Side-chain choices for a minibinder against bacterial glutamyl-tRNA amidotransferase

How does a small protein grip a surface crowded with long, flexible, charged side chains? This mostly helical site on bacterial glutamyl-tRNA amidotransferase mixes lysines and arginines with scattered nonpolar residues. Water already solvates the charges well, so a binder has to make up for whatever water it displaces from them.

The target sequence, which may be one domain of the protein: MDINNKLNEDMVTAAKAKDKIRLSAIRMLKTALHNKEIELMRPLNETETMQILSVLVKQRKDSIEQFAKGGRTDLVEKEEAELKILQEFMPAQMSDEDVEVLIKKVIADMGAVSIKDMGKVMKVLMPQITGKADGKAAGEKVKALLSQ

The starting design, a minibinder of 94 residues: NAEADYILRKMYFGVKKIKFQVEDLKWDVELELIDLQDALGDGGDSDLELADAKKRAIVKVYAKIIAILESIMDILQNEEVKDAFRKAYGEFKN

The two are predicted to dock like this:
């Protein structure tokens, strides 16, 4: 998916609809992607793009939790609306069970048998889960399985 | 030609940064315009008639600002500018 084309199209559509929350969410994502591209002085790859998107999603989820604890349902609703919009740009999220099945398949396909193989397993695994699952949690599962 | 690639890349991303900043300002102005238009739609109160006239004047000013920013964006995306960068890169490589 060419995320920049989709963002530009959605921005025009949101502006025509006067959808301020959608405009704000799209501008937030575009700014984060732009700032990283300027820092690197090259286009982002898909993994870098998904990592940035994942951070923005996590920040919204953290804010929702904090606002809910404070009883601020008005702020929860705003953050949830922005979260939903950001998630439209992410692939469908994998369940913990789906992630574990994939990890076991990758380990078996490579014949990985020990923690010395973890780097090779992660190199094959990460492209398949970027934007779909938590990479740190997946790494912990790989480490646990290779330590058996 | 690592030096030539770095110079052209720096120029390219410098222009890209300016284009993004102009576009971002345009969207700031458009959001303000939406808010002003919404306020005018709600401003049927007679005690705000002079304030409504000021809001309508501001809306016209914002529309002109947006048109100017779009013209600047067209200049920054101008093919003559792109061709100048391409020519400089070719001359540097030779």
């Amino acid at each position: 998916m060419d995320i920049n084309n989709k963002l530009n199209e959605d921005m025009v559509t949101a502006a025509k609809a006067k959808d301020k929350i959608r405009l704000s969410a799209i501008r937030m994502l575009k700014t984060a992607l732009h700032n990283k591209e300027i820092e690197l002085m090259r286009p982002l790859n898909e993994t870098e793009t998904m990592q940035i998107l994942s951070v923005l999603v996590k920040q919204r989820k953290d804010s929702i939790e904090q606002f809910a604890k404070g009883g601020r349902t008005d702020l929860v609703e705003k953050e949830e609306a922005e979260l939903k919009i950001l998630q439209e740009f992410m692939p469908a999220q994998m369940s913990d069970e789906d992630v574990e099945v994939l990890i076991k398949k990758v380990i078996a396909d490579m014949g990985a048998v020990s923690i010395k193989d973890m780097g090779k397993v992660m190199k094959v695994l990460m492209p398949q889960i970027t934007g779909k699952a938590d990479g740190k949690a997946a790494g912990e599962k790989v480490k646990a399985l290779l330590s058996q | 030609n690592a030096e030539a690639d770095y110079i052209l890349r720096k120029m390219y991303f410098g222009v890209k940064k300016i284009k993004f900043q102009v576009e971002d300002l345009k969207w700031d102005v458009e959001l303000e315009l939406i808010d002003l238009q919404d306020a005018l739609g709600d401003g049927g109160d007679s005690d705000l008639e002079l304030a409504d006239a000021k809001k309508r004047a501001i809306v016209k000013v914002y529309a002109k600002i947006i048109a100017i920013l779009e013209s600047i964006m067209d200049i920054l995306q101008n093919e003559e500018v792109k061709d100048a960068f391409r020519k400089a890169y070719g001359e540097f490589k030779n």

All structures and binding effects described here are computed predictions, and none has been measured. Each design is made from the baseline, the best design so far, and compared with it. Substitutions are always in the binder, and residues of the target are marked as such.

What does F13Y+D24N do to the starting design? Both positions lie in the binder's first helix, where F13 rests against target E37, I38, M41 and R42, and D24 holds target R27 through a salt bridge and a backbone hydrogen bond.

Result: The pair is predicted to improve binding and becomes the baseline. Y13 keeps the same neighbors, while N24 retains the backbone bond and trades the salt bridge for a hydrogen bond. Binder I34 also gains contact with target K20. Tyrosine's hydroxyl may suit the partly polar surroundings, but neither substitution can be credited separately.

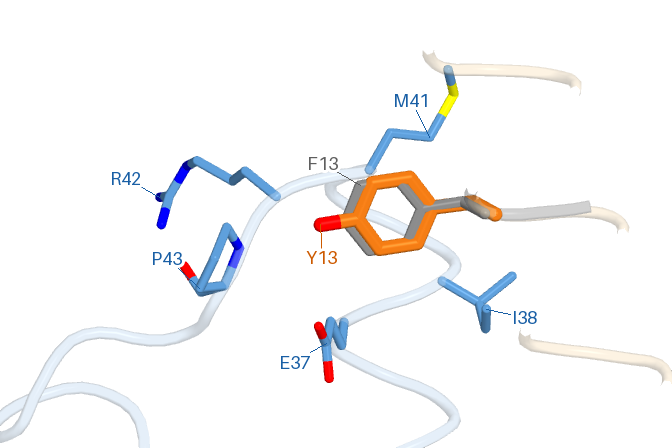
F13Y beside target E37, I38, M41 and R42, with the old side chain gray, the new one orange and the target's residues blue. Only one of the repeated predictions is pictured each time, with dashes for its possible hydrogen bonds; the discussion ignores those that don't recur across predictions.

How does W27F fare? The tryptophan, further along the first helix, lies against target M11, A15, L23 and R27.

Result: The ranking is essentially unchanged, and the baseline stays. F27 reaches the same residues, which suggests that a smaller ring can cover this largely nonpolar patch. Shifts elsewhere may cancel out: among them, binder D38 gains a salt bridge to target K18, and binder E23 loses one to target K30.

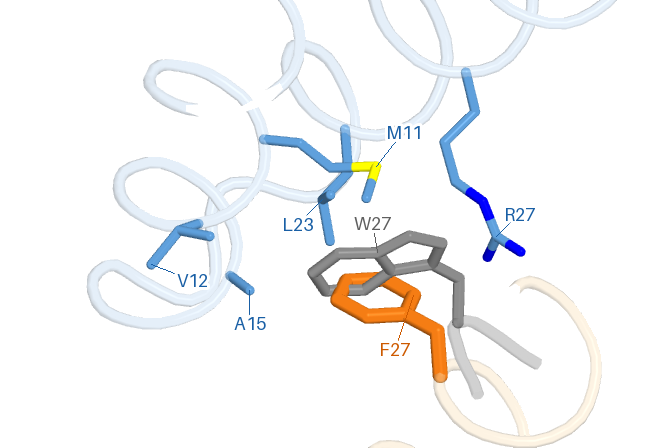
W27F with target M11, A15, L23 and R27.

What happens with D28V, which puts a small nonpolar side chain where aspartate forms a salt bridge with target R27?

Result: Binding is predicted to be severely impaired, and D28 stays. The complex cannot be modelled reliably, so its contacts are unknown. A likely explanation is that the target's arginine needs a negative partner here, particularly as binder position 24 is now neutral.

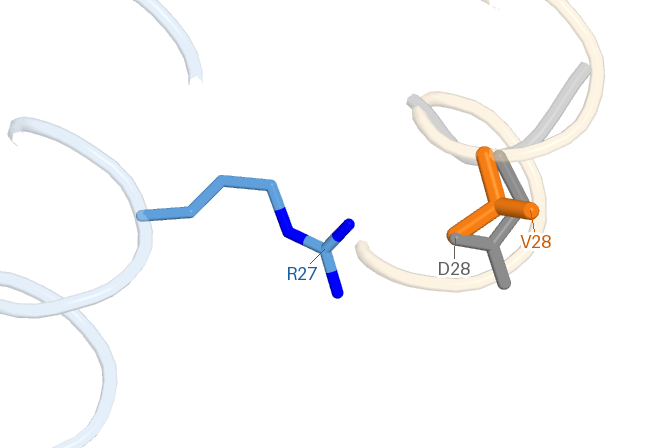
D28V next to target R27.

What is the effect of I34R? The binder's isoleucine touches target K18 and K20.

Result: This design ranks about level with the baseline and is set aside. R34 keeps contact with target K18 and hydrogen-bonds to the backbone of target A15. That bond may be offset by packing lost elsewhere, including that of binder W27 against target R27.

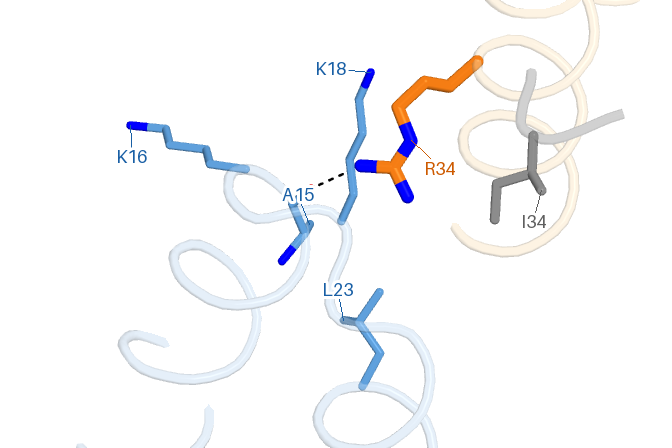
I34R near target A15, K16, K18 and L23, with the old binder overlaid on the new pose.

Where does N24Y+W27I rank? N24 hydrogen-bonds to target R27, and W27, about a helical turn away, covers target M11, A15, L23 and R27.

Result: It lands close to the baseline, which is retained. Y24 lies along target R27 and hydrogen-bonds to its backbone and to target T31, while I27 reaches only target M11. The new contacts at one position plausibly make up for reduced coverage at the other.

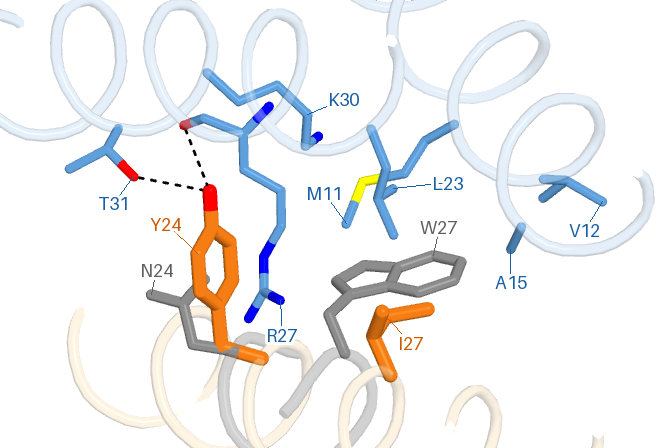
N24Y+W27I among target M11, A15, L23, R27 and T31.

What comes of the conservative pair K16R+I34V? K16 forms a salt bridge with target E37, and I34 sits against target K18 and K20.

Result: The design ranks far lower and is dropped. R16 preserves the salt bridge, V34 touches target K18 but no longer K20, and binder E23 loses its bridge to target K30. These modest changes do not explain so large a fall, and either substitution could be responsible.

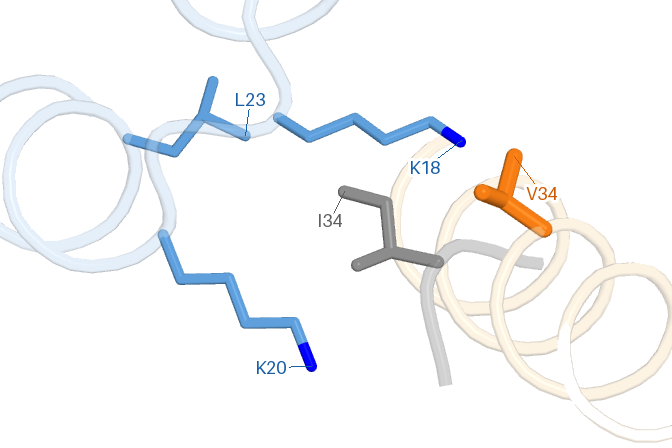
I34V with target K18, K20 and L23.

Does G90D make a difference? This glycine is in the binder's third helix and has no consistent contact with the target.

Result: Predicted binding is much the same, so G90 remains. The aspartate also stays clear of the target, probably too far away for its charge to matter.

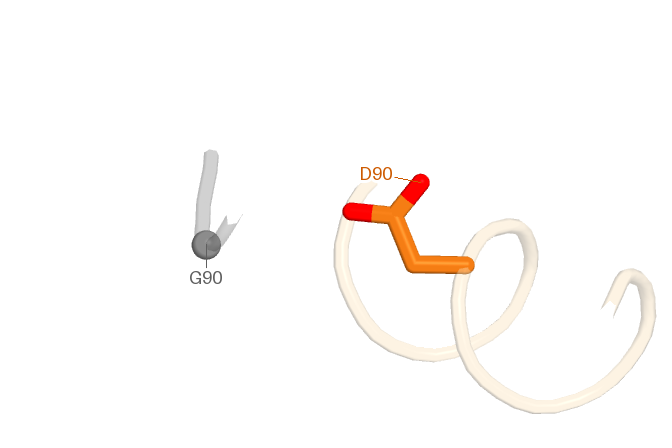
G90D, with the old binder overlaid on the new pose and no target residue near enough to draw.

How does Y13M compare? It puts a flexible chain in place of the ring that meets target E37, I38, M41 and R42.

Result: The substitution is predicted to impair binding and is not kept. M13 still touches target I38 and M41 but misses E37 and R42. A broad, rigid ring seems better able to span this junction of helix and loop on the target.

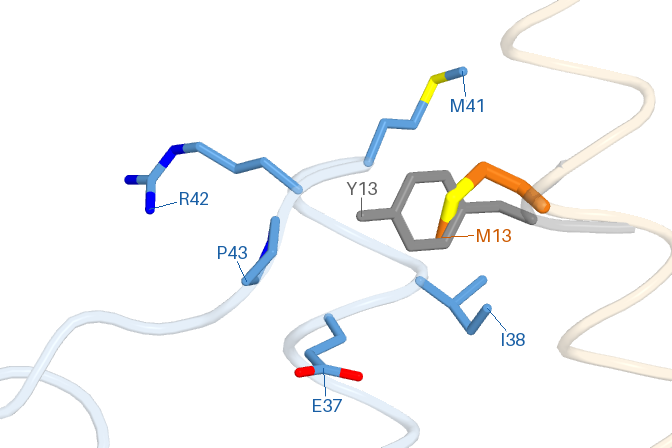
Y13M beside target E37, I38, M41 and R42.

What does N24Y do by itself, replacing the asparagine that hydrogen-bonds to target R27?

Result: It ranks far below the baseline, and N24 stays. No trustworthy binding arrangement emerges from which to read contacts. Because the same tyrosine is tolerated alongside I27, a reasonable inference is that Y24 and W27 are too bulky together on neighboring turns of the helix.

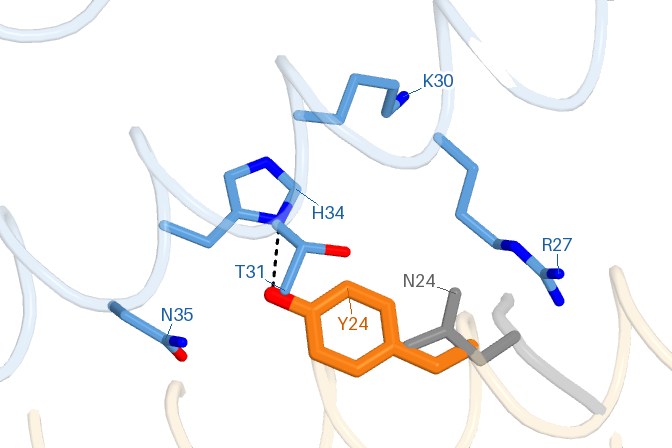
N24Y with target R27, K30, T31 and H34.

What about D52I, in the binder's second helix? The aspartate there makes no lasting contact with the target.

Result: The design ranks higher and becomes the baseline, now carrying F13Y+D24N+D52I. I52 does not engage the target either, and some contacts elsewhere disappear, including the bridge from binder E23 to target K30. The contacts therefore do not explain the gain. Isoleucine might favor the binder's own fold, but that is conjecture.

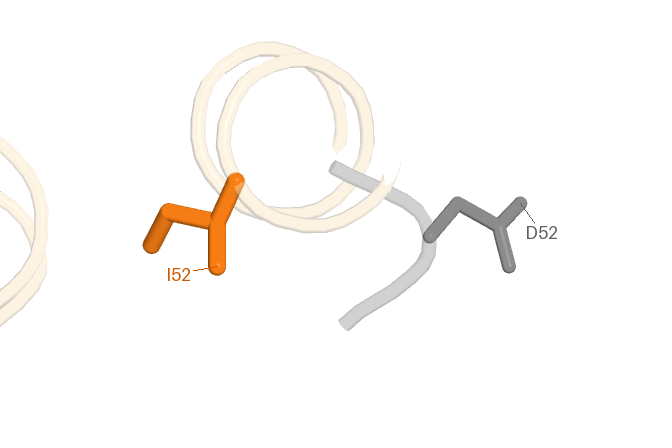
D52I, with the old binder superimposed on the new pose and no target residue within drawing range.

How does the binder respond to R9K+Y13I? R9 only grazes target M41, whereas Y13 spans target E37, I38, M41 and R42.

Result: Together they are predicted to impair binding, and both are discarded. K9 settles against target M41, but binder Y6 loses that contact, and I13 reaches only target I38 and M41. Extra packing by binder K16 apparently does not compensate. The resemblance to Y13M points to the missing ring, although R9K may contribute.

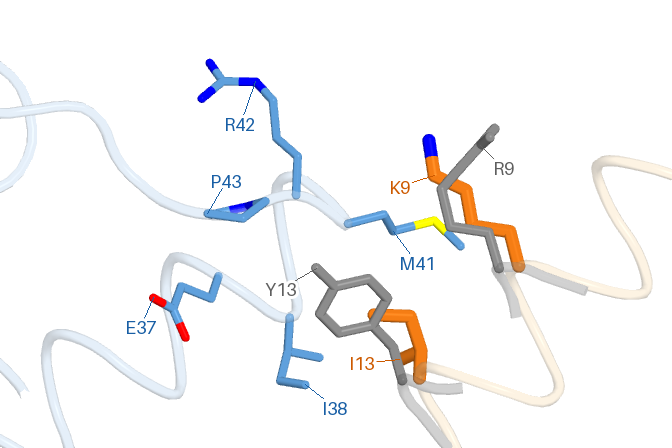
R9K+Y13I near target E37, I38, M41 and R42.

What follows from K17D+F20T? K17 brushes target H34 and I38, and F20 lies across target K30, T31 and H34 in the middle of the site.

Result: The ranking drops sharply, leaving the baseline in place. D17 hydrogen-bonds to target H34 and contacts target I38, but T20 meets only target H34. Binder N24 also loses a hydrogen bond to target R27, and binder L31 parts from target L23. Losing the central ring is a plausible cause, though its effect cannot be separated from that of the charge reversal.

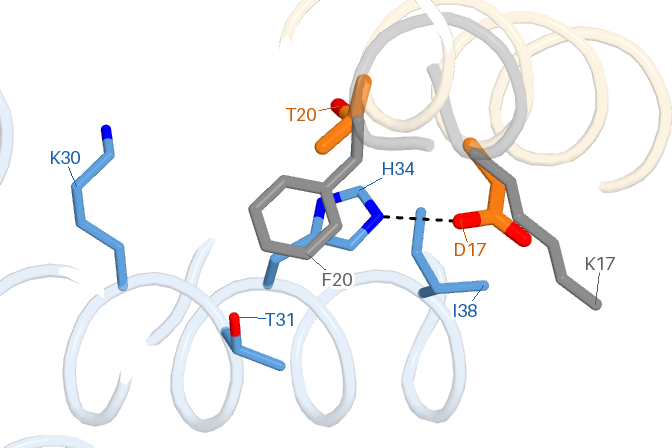
K17D+F20T with target K30, T31, H34 and I38.

Does Q37Y alter the ranking? The binder's glutamine sits at the edge of the interface, in marginal contact with target K18.

Result: No clear change is predicted, and Q37 is retained. The tyrosine likewise only skims the lysine, so its ring probably buries little additional surface.

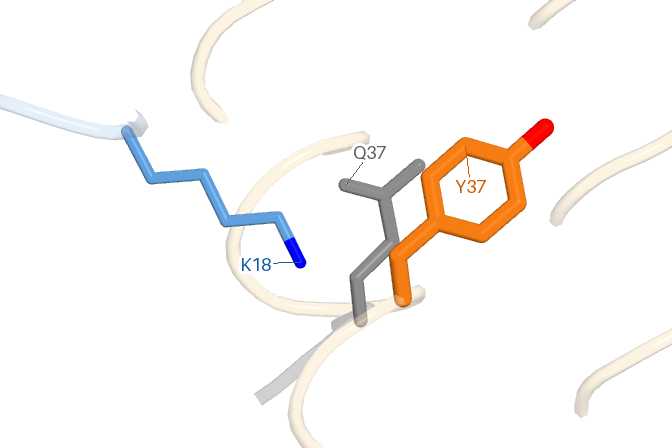
Q37Y beside target K18.

What does K10R do? It keeps the positive charge at a position that lightly touches target M41.

Result: The design and the baseline rank about equally, so K10 stays. R10 rests more fully on target M41, but this may add little because other binder residues already cover that methionine.

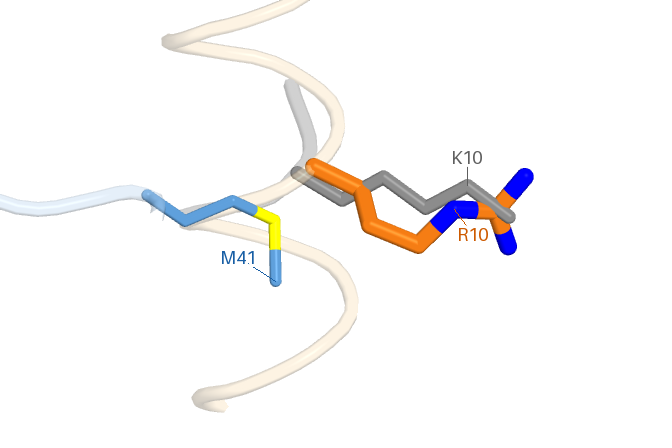
K10R next to target M41.

How does Q37E fare, placing a negative charge where glutamine just reaches target K18?

Result: Predicted binding holds steady, and the substitution is not carried forward. Binder E37 does form a salt bridge with target K18. At an exposed edge, such a pair may gain little over the interactions both charges have with water.

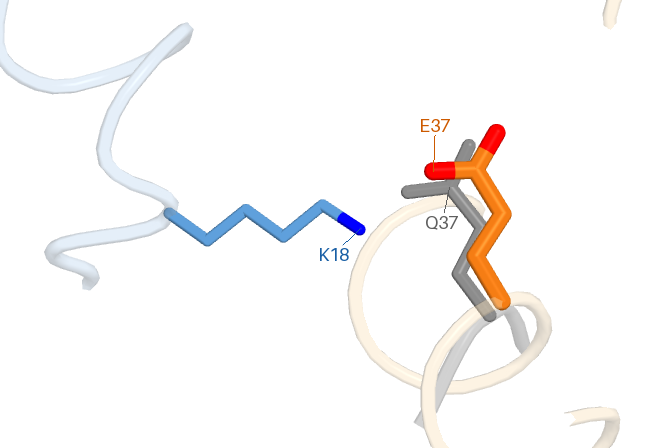
Q37E with target K18.

What does W27F do on the baseline that includes D52I? In this background the tryptophan contacts target M11 and A15.

Result: Here it is predicted to improve binding, and the design becomes the baseline. F27 reaches target L23 and R27 as well as M11 and A15. Binder L31 gains contact with target A15 and binder D35 pairs with target K18, while N24 loses its hydrogen bonds to target R27 and I34 leaves target K18. The smaller ring may seat more fully in this background. In the earlier comparison tryptophan already covers the whole patch, which could be why the same substitution is neutral there.

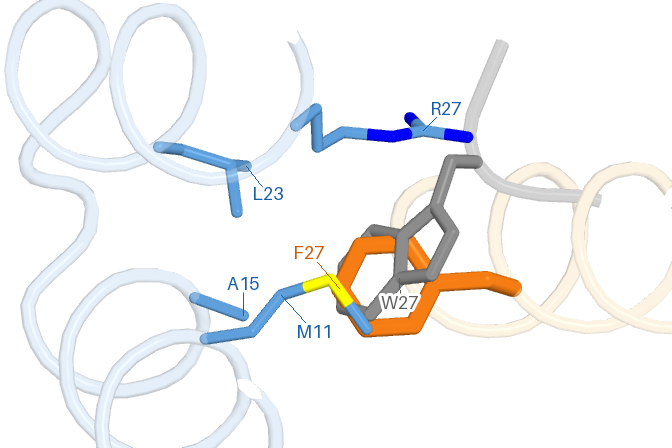
W27F against target M11, A15, L23 and R27.

The best design overall carries F13Y+D24N+W27F+D52I. It ranks far higher than the start, and its interface is predicted with confidence.

Its sequence: NAEADYILRKMYYGVKKIKFQVENLKFDVELELIDLQDALGDGGDSDLELAIAKKRAIVKVYAKIIAILESIMDILQNEEVKDAFRKAYGEFKN

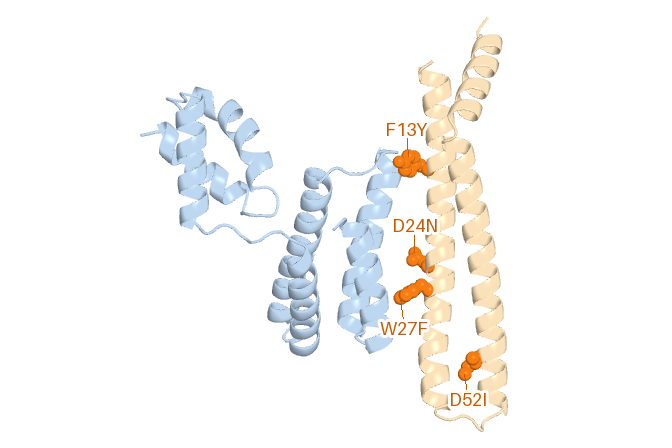
The whole final complex, with the target pale blue, the binder pale orange and the side chains that differ from the start as orange spheres.

What, then, does this target want from a binder? The predictions favor one long helix that lays aromatic rings along the site. Position 13 does best with a ring spanning target E37, I38, M41 and R42, and F20 covers target K30, T31 and H34. At position 27, phenylalanine matches or outranks tryptophan, depending on the background, against target M11, A15, L23 and R27. Binder Y6 and R9 extend the packing to target M41 at one end, and L31 and I34 gather around target A15 at the other.

The favored design also places complementary charges beside those rings. The clearest case is an acid at position 28 facing target R27. Binder K16 pairs with target E37, and D35 and D38 with target K18, though these residues are not tested singly. Position 24 accepts a compact polar side chain, and away from the interface isoleucine is favored over aspartate at position 52, for reasons that remain unclear.

The predictions argue against replacing D28 with valine, giving up the ring at position 13, or putting tyrosine at position 24 beside W27. They also disfavor K17D+F20T and K16R+I34V as pairs, and they show little reward for extra contacts at peripheral positions 10 and 37.